Changing a nanobody's interface with an NTF2 family protein

The target was a nuclear transport factor 2 family protein from Actinomycetota. Its site spanned helices, strands and loops, mixing aromatic and aliphatic side chains with polar ones.

Target sequence: MSVHDDLLELERAAWKAFSSDGDSAAAFYEQVLARHVLMLLPGGLVIDDRAQIVDSMRGAPWTSFELSNERVLQLTEGSAVGAYQATARRGKSDYTALFNSTYVREGDSWRLAVHQQTPV

Starting nanobody: QVQLVESGGGLVQAGGSLRLSCGASGTTSGIDYMGWYRQASGKQRELVASILPLPGAIYADSVKGRFTISRDNAKNTVYLQMNSLKPEDTAVYYCKAFITRNREEKDYWGQGTQVTVSS

Structure prediction before any mutation:
């Protein structure tokens, strides 16, 4: 099984959780975050506290999502980046952004170390 | 151009509540982020709360559990409900919006509204 497939499977699982309910999204992030984590969000926001990140995921679920232009760049044996565009819809709202998800290996698992969004 | 107008500030006793409002007008399509910052006398401006498409609401540790941010997209208005106010919350509160679909990506700030919490 390739690193490409592993990372994209993780990202699709994240988006399924974002589309289920806020407790599901929080539970997913609780399991997937690396020991040290950094989120870079629109408006110049930077979050590095695991509890704050997990709690922030308790939002209203998306009703649909689509990922496109998926790319994986493996940097080392233990580090890789998944990048893609996501379009998500919730009620009358939609959101389109480029995503960067940087994973590091912690033991036998890939863990999310950096998350970045660039709205389009 | 986007214009942000804050209201709801004032003087309140410790333990009290205030609700701030910030309405956005003008060319408001493409607003991806709205939030509240505050600046106490002699200190740097700091984030209080923000609301984004993903994740959801983000709060400074000092206000978590006491303040709630919400947004009315139909009115392009963001609210900050401030409960259990403390003297340390005394500051000028500023509304911020960020637009990424404007070709000149810009932060837009309101004029600020004073919140004073007396003991």
């Amino acid at each position: 099984m390739s690193v490409h497939d592993d990372l994209l499977e993780l990202e699709r699982a994240a988006w399924k959780a974002f589309s289920s309910d806020g407790d599901s999204a929080a539970a997913f992030y609780e399991q997937v975050l690396a020991r040290h984590v950094l989120m870079l969000l629109p408006g110049g926001l930077v979050i590095d506290d695991r509890a704050q990140i997990v709690d922030s995921m308790r939002g209203a679920p998306w009703t649909s999502f689509e990922l496109s232009n998926e790319r994986v760049l493996q940097l080392t044996e233990g580090s890789a980046v998944g990048a893609y565009q996501a379009t998500a819809r919730r009620g009358k709202s939609d959101y389109t952004a480029l995503f960067n998800s940087t994973y590091v290996r912690e033991g036998d698992s890939w863990r999310l170390a950096v998350h970045q969004q660039t709205p389009v | 151009q986007v214009q942000l107008v804050e209201s709801g500030g004032g003087l309140v006793q410790a333990g009290g509540s205030l609700r701030l409002s910030c309405g956005a007008s003008g060319t408001t399509s493409g607003i991806d982020y709205m939030g509240w910052y505050r600046q106490a006398s002699g200190k740097q401006r700091e984030l209080v709360a923000s609301i984004l498409p993903l994740p959801g609401a983000i709060y400074a540790d000092s206000v978590k559990g006491r303040f709630t941010i919400s947004r009315d997209n139909a009115k392009n208005t963001v609210y900050l409900q401030m409960n259990s106010l403390k003297p340390e919350d005394t500051a000028v509160y500023y509304c911020k919006a960020f637009i990424t679909r404007n070709r000149e990506e810009k932060d837009y700030w309101g004029q600020g509204t004073q919140v004073t919490v007396s003991s």

All structures and effects on binding here were computed, not measured. Numbering is sequential along each chain, not an antibody scheme. Each round changed the parent, meaning the best binder so far.

1. Predicted binding went down sharply with Asp32Met/Leu52Ile/Phe98Thr. The original residues had touched target Pro119, Pro42 and Gly43, respectively. The variant could not be placed reliably, so its contacts offered no explanation.

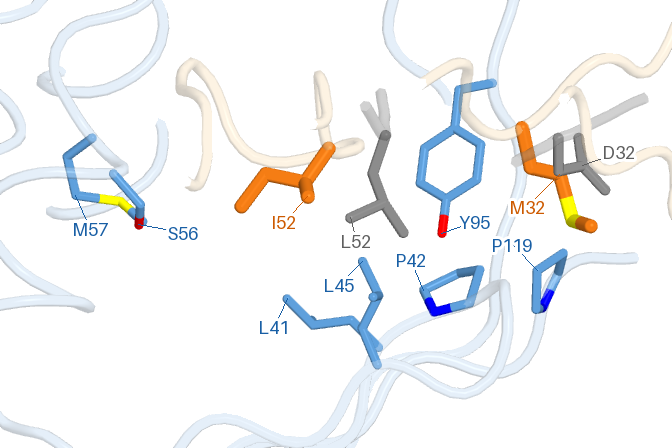
Leu52Ile and Asp32Met, old side chains gray and new ones orange, with target Pro42 and Pro119 in blue. These views use one predicted model apiece and draw its polar contacts as dashes; the description keeps to bonds found in a majority of the models.

2. Pro53Ile/Tyr59Ile pushed predicted binding far downward, leaving no dependable pose. Binder Pro53 had rested against target Trp62 and Tyr95, while binder Tyr59 hydrogen-bonded through its backbone to target Gln52. Losing proline's rigidity may have contributed.

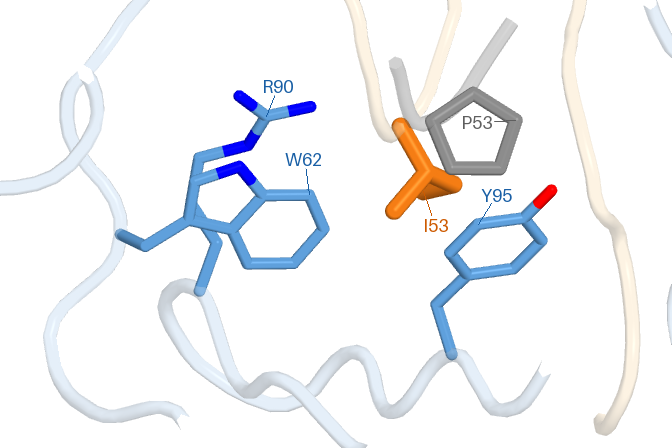
Pro53Ile with target Trp62, Arg90 and Tyr95.

3. For modelled binding, Leu54Asn/Pro55Val/Thr100Asn was very detrimental. Binder Leu54 had nestled among target Trp15, Phe18 and Phe99, binder Pro55 against target Leu41, Ser56 and Met57, and binder Thr100 against target Pro119. The new arrangement was uncertain, but polar asparagine probably suited that aromatic pocket poorly.

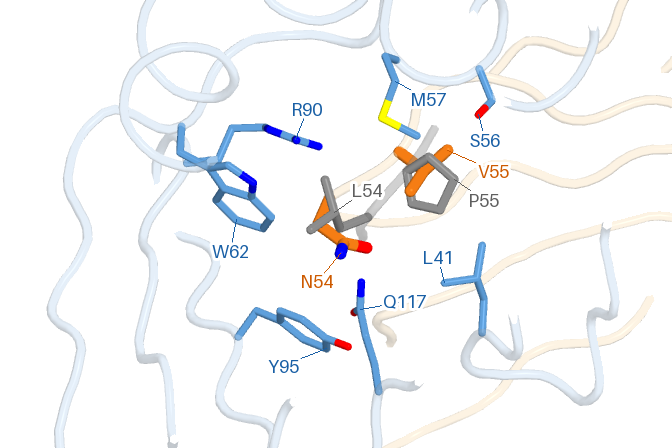
Leu54Asn and Pro55Val with target Leu41, Met57 and Trp62.

4. Asp32Met/Leu52Met/Tyr59Ser was a large predicted regression from the parent. These positions had contacted target Pro119, Pro42 and Gln52, and no trustworthy pose remained. Asp32Met also featured in round 1, but was never isolated.

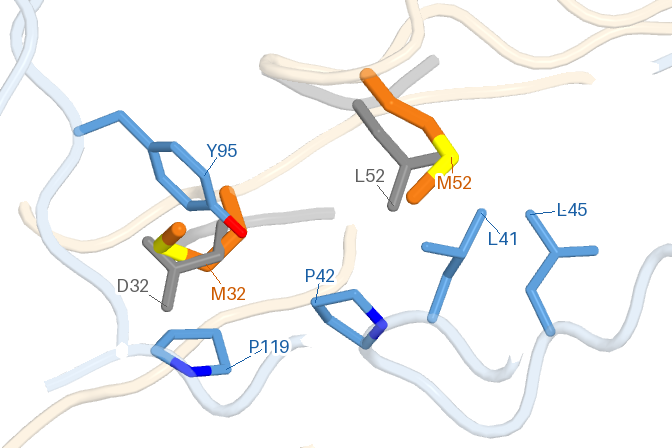
Leu52Met and Asp32Met with target Pro42 and Pro119.

5. Expected binding fell steeply with Leu54Asn/Gly56Ala, and placement was unreliable. Besides the loss of the pocket leucine, alanine's methyl may have disturbed the backbone hydrogen bond between binder Gly56 and target Ser56.

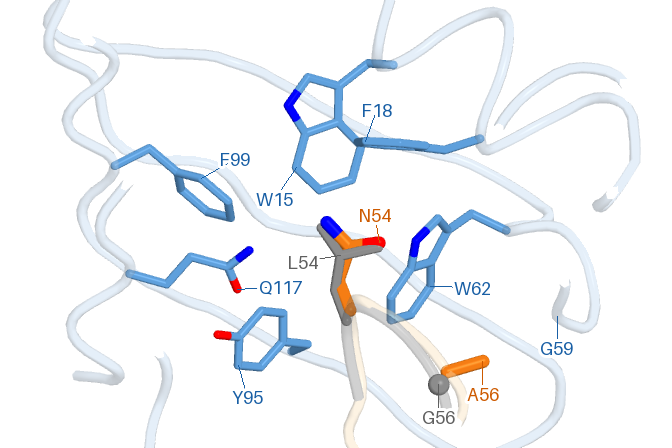
Leu54Asn and Gly56Ala with target Trp15, Phe18 and Phe99.

6. Basically, Leu54Phe/Ala57Ser/Ile58Leu pushed predicted binding downward. Phenylalanine traded target Trp15 for Met57, Trp62 and Tyr95, while binder Pro53 lost target Trp62. Binder position 57 still grazed target Ser56, and 58 still met target Ile47. These contacts did not readily explain the decline.

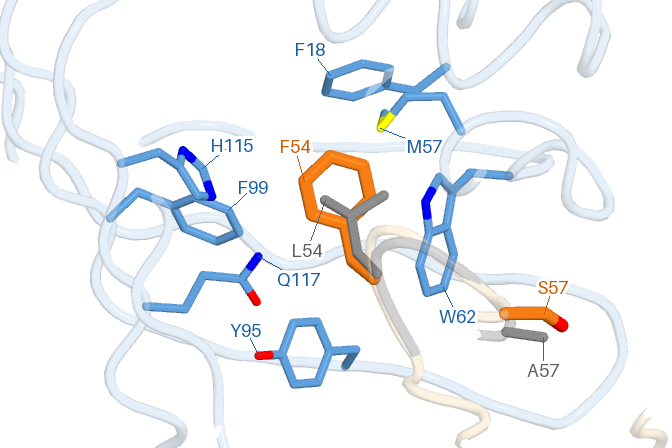
Leu54Phe and Ala57Ser with target Phe18, Trp62 and Tyr95.

7. As far as computed binding went, Tyr33Ser/Ile58Val was about neutral, and the parent stayed. Serine gave up tyrosine's contacts with target Gly43 and Leu45 and only brushed Pro42. Valine kept target Ile47 and added Leu45, possibly compensating.

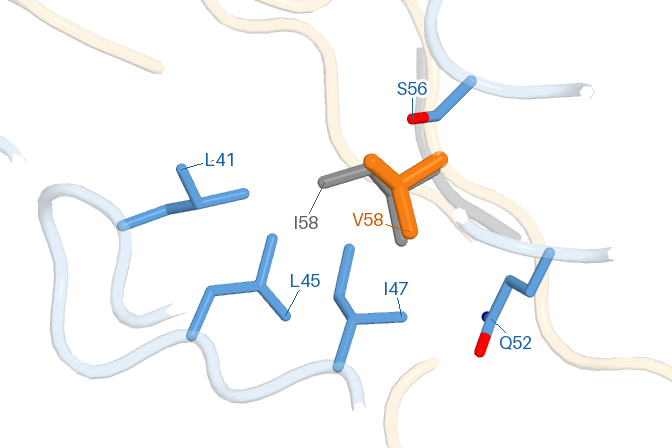
Ile58Val with target Leu45 and Ile47.

8. Ala57Ser/Ile58Lys/Phe98Gln was a predicted step back, with no reliable pose. The old residues had skimmed target Ser56 and leaned on Ile47 and Gly43. A charged lysine beside target Ile47 was one plausible liability.

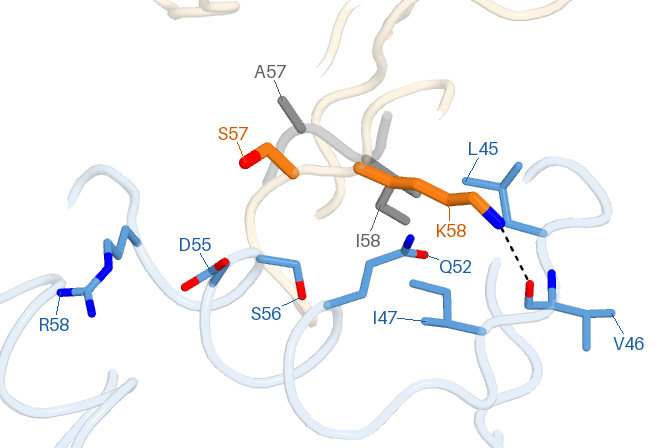
Ile58Lys and Ala57Ser with target Ile47, Gln52 and Ser56.

9. Modelled binding went down with Leu52Gly/Pro53Val/Tyr59Lys. Glycine exchanged contact with target Pro42 for a backbone hydrogen bond to Arg90, valine swapped target Trp62 for Pro42, and lysine kept the backbone bond to target Gln52. The binder shifted, moving its Leu54 from target Trp15, Phe18 and Phe99 to Met39, Leu41 and Met57. Leaving the aromatic pocket probably hurt.

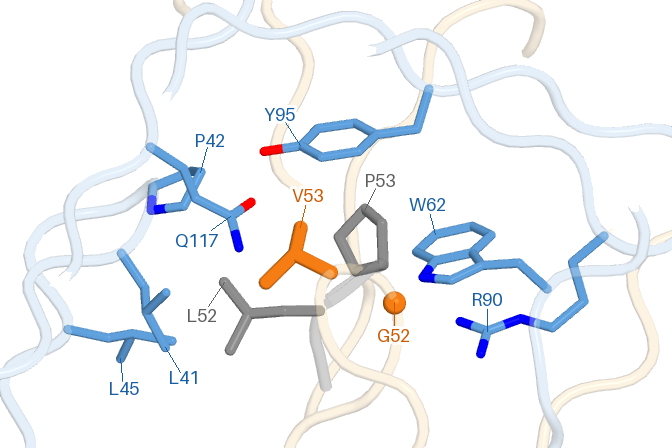
Pro53Val and Leu52Gly with target Pro42, Arg90 and Tyr95.

10. Leu54Arg/Lys96Trp/Arg101Tyr drove predicted binding far downward and left the pose unresolved. Arginine likely brought a charge that leucine's pocket could not accommodate, and tryptophan removed the amine that had hydrogen-bonded to target Gly43's backbone. Binder Arg101 had lacked any stable contact.

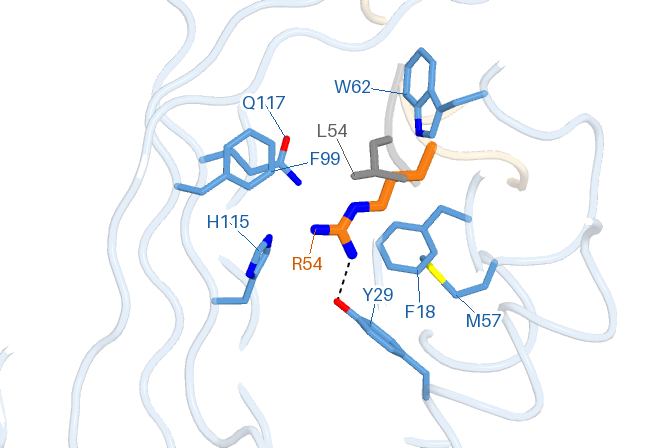
Leu54Arg with target Phe18, Trp62 and Phe99.

11. For predicted binding, Tyr33Val/Leu54Phe was beneficial, and it became the parent. Valine met target Pro42 instead of Gly43 and Leu45. Phenylalanine lay among target Phe18, Met57, Trp62, Tyr95 and Phe99, retaining the backbone hydrogen bond to Gln117. The ring plausibly filled the pocket better, but it had made the same contacts in round 6, so the accompanying changes apparently mattered.

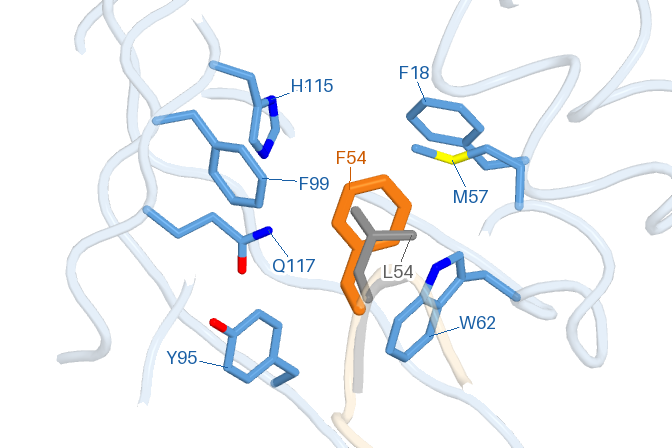
Leu54Phe with target Phe18, Met57, Trp62, Tyr95 and Phe99.

12. Pro55Trp/Gly56Thr was a major computed regression from the parent. Tryptophan lost proline's contacts with target Leu41 and Met57 and scarcely reached Ser56, which threonine now touched more fully. Binder Phe54 gained target Trp15 but lost its backbone bond to Gln117, suggesting that the added bulk displaced the loop.

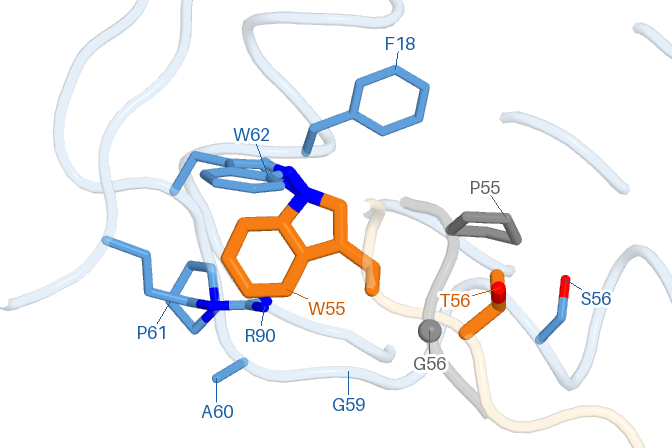
Pro55Trp and Gly56Thr with target Phe18, Ser56 and Trp62.

13. Predicted binding went up with Gly30Asn/Ser50Val/Ala57Lys, and all three were kept. Valine settled against target Leu45, which serine had only grazed. Binder position 30 still had no consistent partner, and 57 still just brushed target Ser56. Binder Ile58 gained target Gln52, while binder Leu52 lost target Leu45. Valine's hydrophobic contact may have helped, but it was not tested alone.

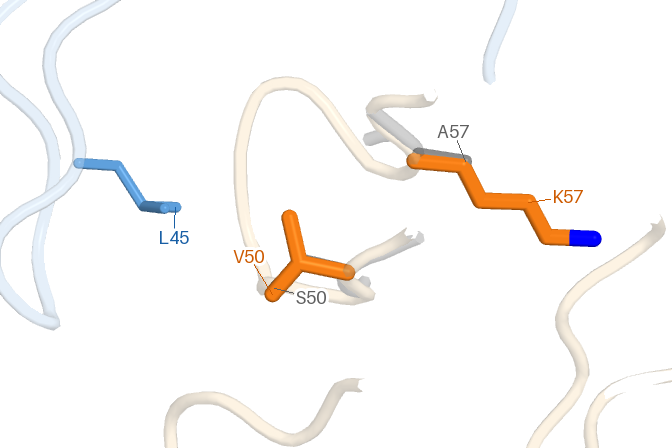
Ser50Val and Ala57Lys with target Leu45.

14. Pro55Ser/Lys57Tyr/Ile58Gln sent expected binding far downward, with no credible placement. Binder Lys57 had made little contact, so the likelier costs were polar replacements for the proline against target Leu41 and Met57 and the isoleucine against target Ile47.

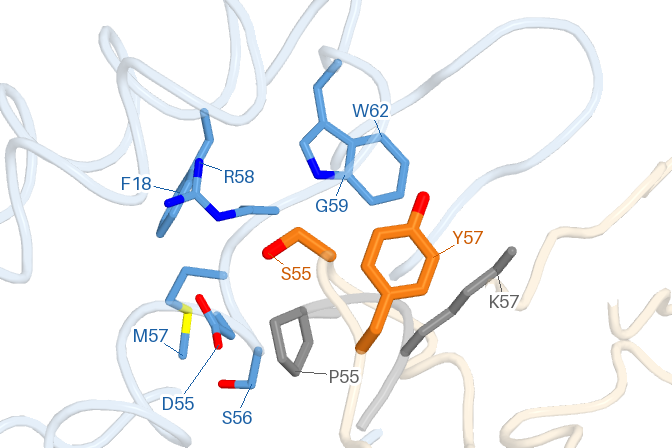
Pro55Ser and Lys57Tyr with target Ser56, Met57 and Trp62.

15. As far as modelled binding went, Asp32Asn/Pro53Gln/Glu105Gly was beneficial and was carried forward. Glutamine preserved the parent's contacts with target Arg90 and Tyr95 and added a hydrogen bond to target Asp94's backbone, which binder Asn30 now also reached. Binder Asn32 regained target Pro119 and binder Phe54 gained target Trp15, while binder Leu52 took over target Leu45 from binder Val50. Position 105 stayed without a steady partner. The new hydrogen bonds plausibly contributed.

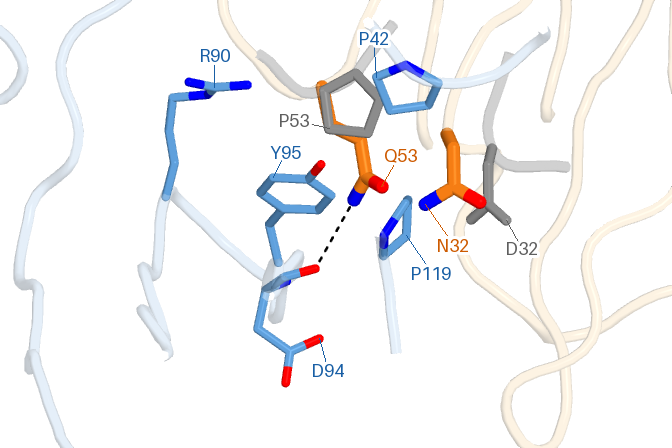
Pro53Gln and Asp32Asn with target Arg90, Asp94, Tyr95 and Pro119.

16. Val33Phe/Phe54Tyr/Pro55Leu was a large predicted step back from the parent. Tyrosine left target Trp15, Phe18, Met57, Trp62 and Phe99 and hydrogen-bonded to target Pro42's backbone. Leucine reached target Phe18 but lost Met39 and Ser56, and binder position 33 moved from target Pro42 to Gly43 and Leu45. The pocket may have disfavored a hydroxyl, or leucine may have crowded the ring out.

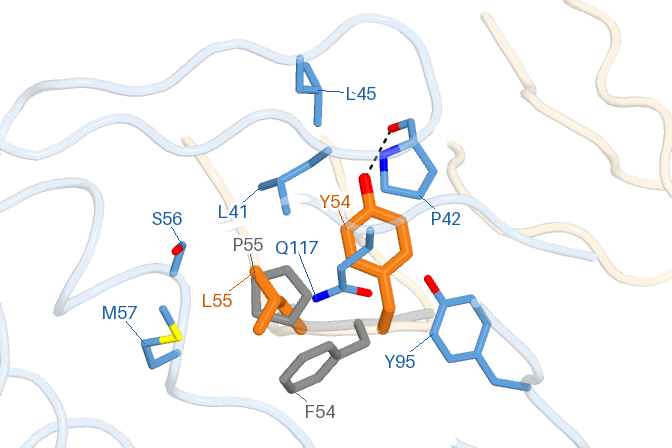
Phe54Tyr and Pro55Leu with target Leu41, Pro42 and Met57.

17. Computed binding dropped sharply with Phe54Tyr/Pro55Leu/Ile58Pro, and no pose could be trusted. The pair shared with round 16 was again suspect, although proline also removed the isoleucine lying against target Ile47 and Gln52.

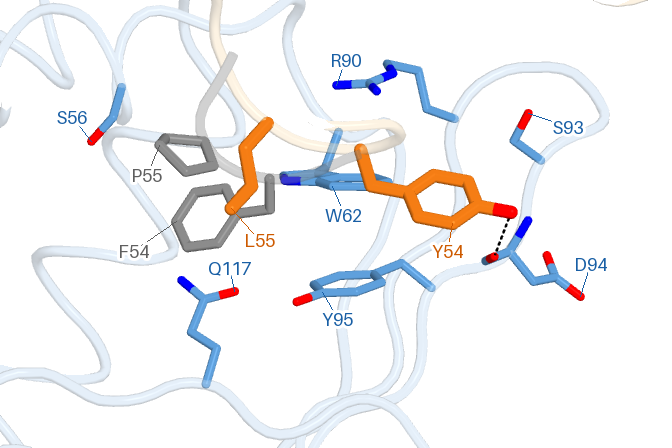
Phe54Tyr and Pro55Leu with target Trp62, Tyr95 and Gln117.

18. Gln53Glu/Phe54Met/Lys57Thr pushed predicted binding downward. Glutamate formed a salt bridge with target Arg90 but, lacking glutamine's amide donor, lost the bond to target Asp94. Methionine retained target Trp15, Phe18 and Phe99 but lost Met57, Trp62 and Tyr95, and threonine, like lysine, only skimmed target Ser56. The salt bridge apparently could not offset those losses.

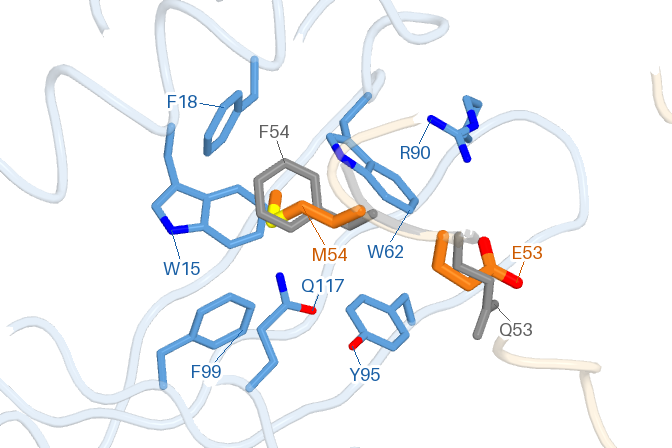
Phe54Met and Gln53Glu with target Phe18, Arg90 and Phe99.

The best design came from round 15 and was predicted to bind far better than the start. It carried Gly30Asn/Asp32Asn/Tyr33Val/Ser50Val/Pro53Gln/Leu54Phe/Ala57Lys/Glu105Gly.

Final sequence: QVQLVESGGGLVQAGGSLRLSCGASGTTSNINVMGWYRQASGKQRELVAVILQFPGKIYADSVKGRFTISRDNAKNTVYLQMNSLKPEDTAVYYCKAFITRNREGKDYWGQGTQVTVSS

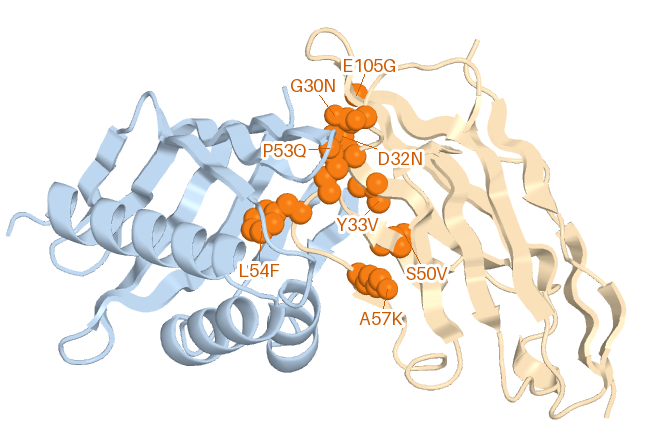
The final complex, with the target pale blue, the binder pale orange and side chains that differ from the start as orange spheres.

The predictions favored an interface carried by CDR2. At its center, binder Phe54 filled the aromatic pocket while its backbone bonded to target Gln117. Beside it they favored a compact Pro55 against target Leu41 and Met57, a small Gly56 bonded to target Ser56, and an aliphatic residue at 58 against target Ile47. At the edges, the best binder used the amides of Asn30 and Gln53 to reach target Asp94's backbone, and hydrophobic Val33 and Leu52 to cover target Leu41, Pro42 and Leu45.

They disfavored variants with asparagine, arginine, tyrosine or methionine at binder position 54, any tested replacement of Pro55 or Gly56, and polar residues or proline at 58. Since every round combined changes, these preferences remained inferences about individual positions.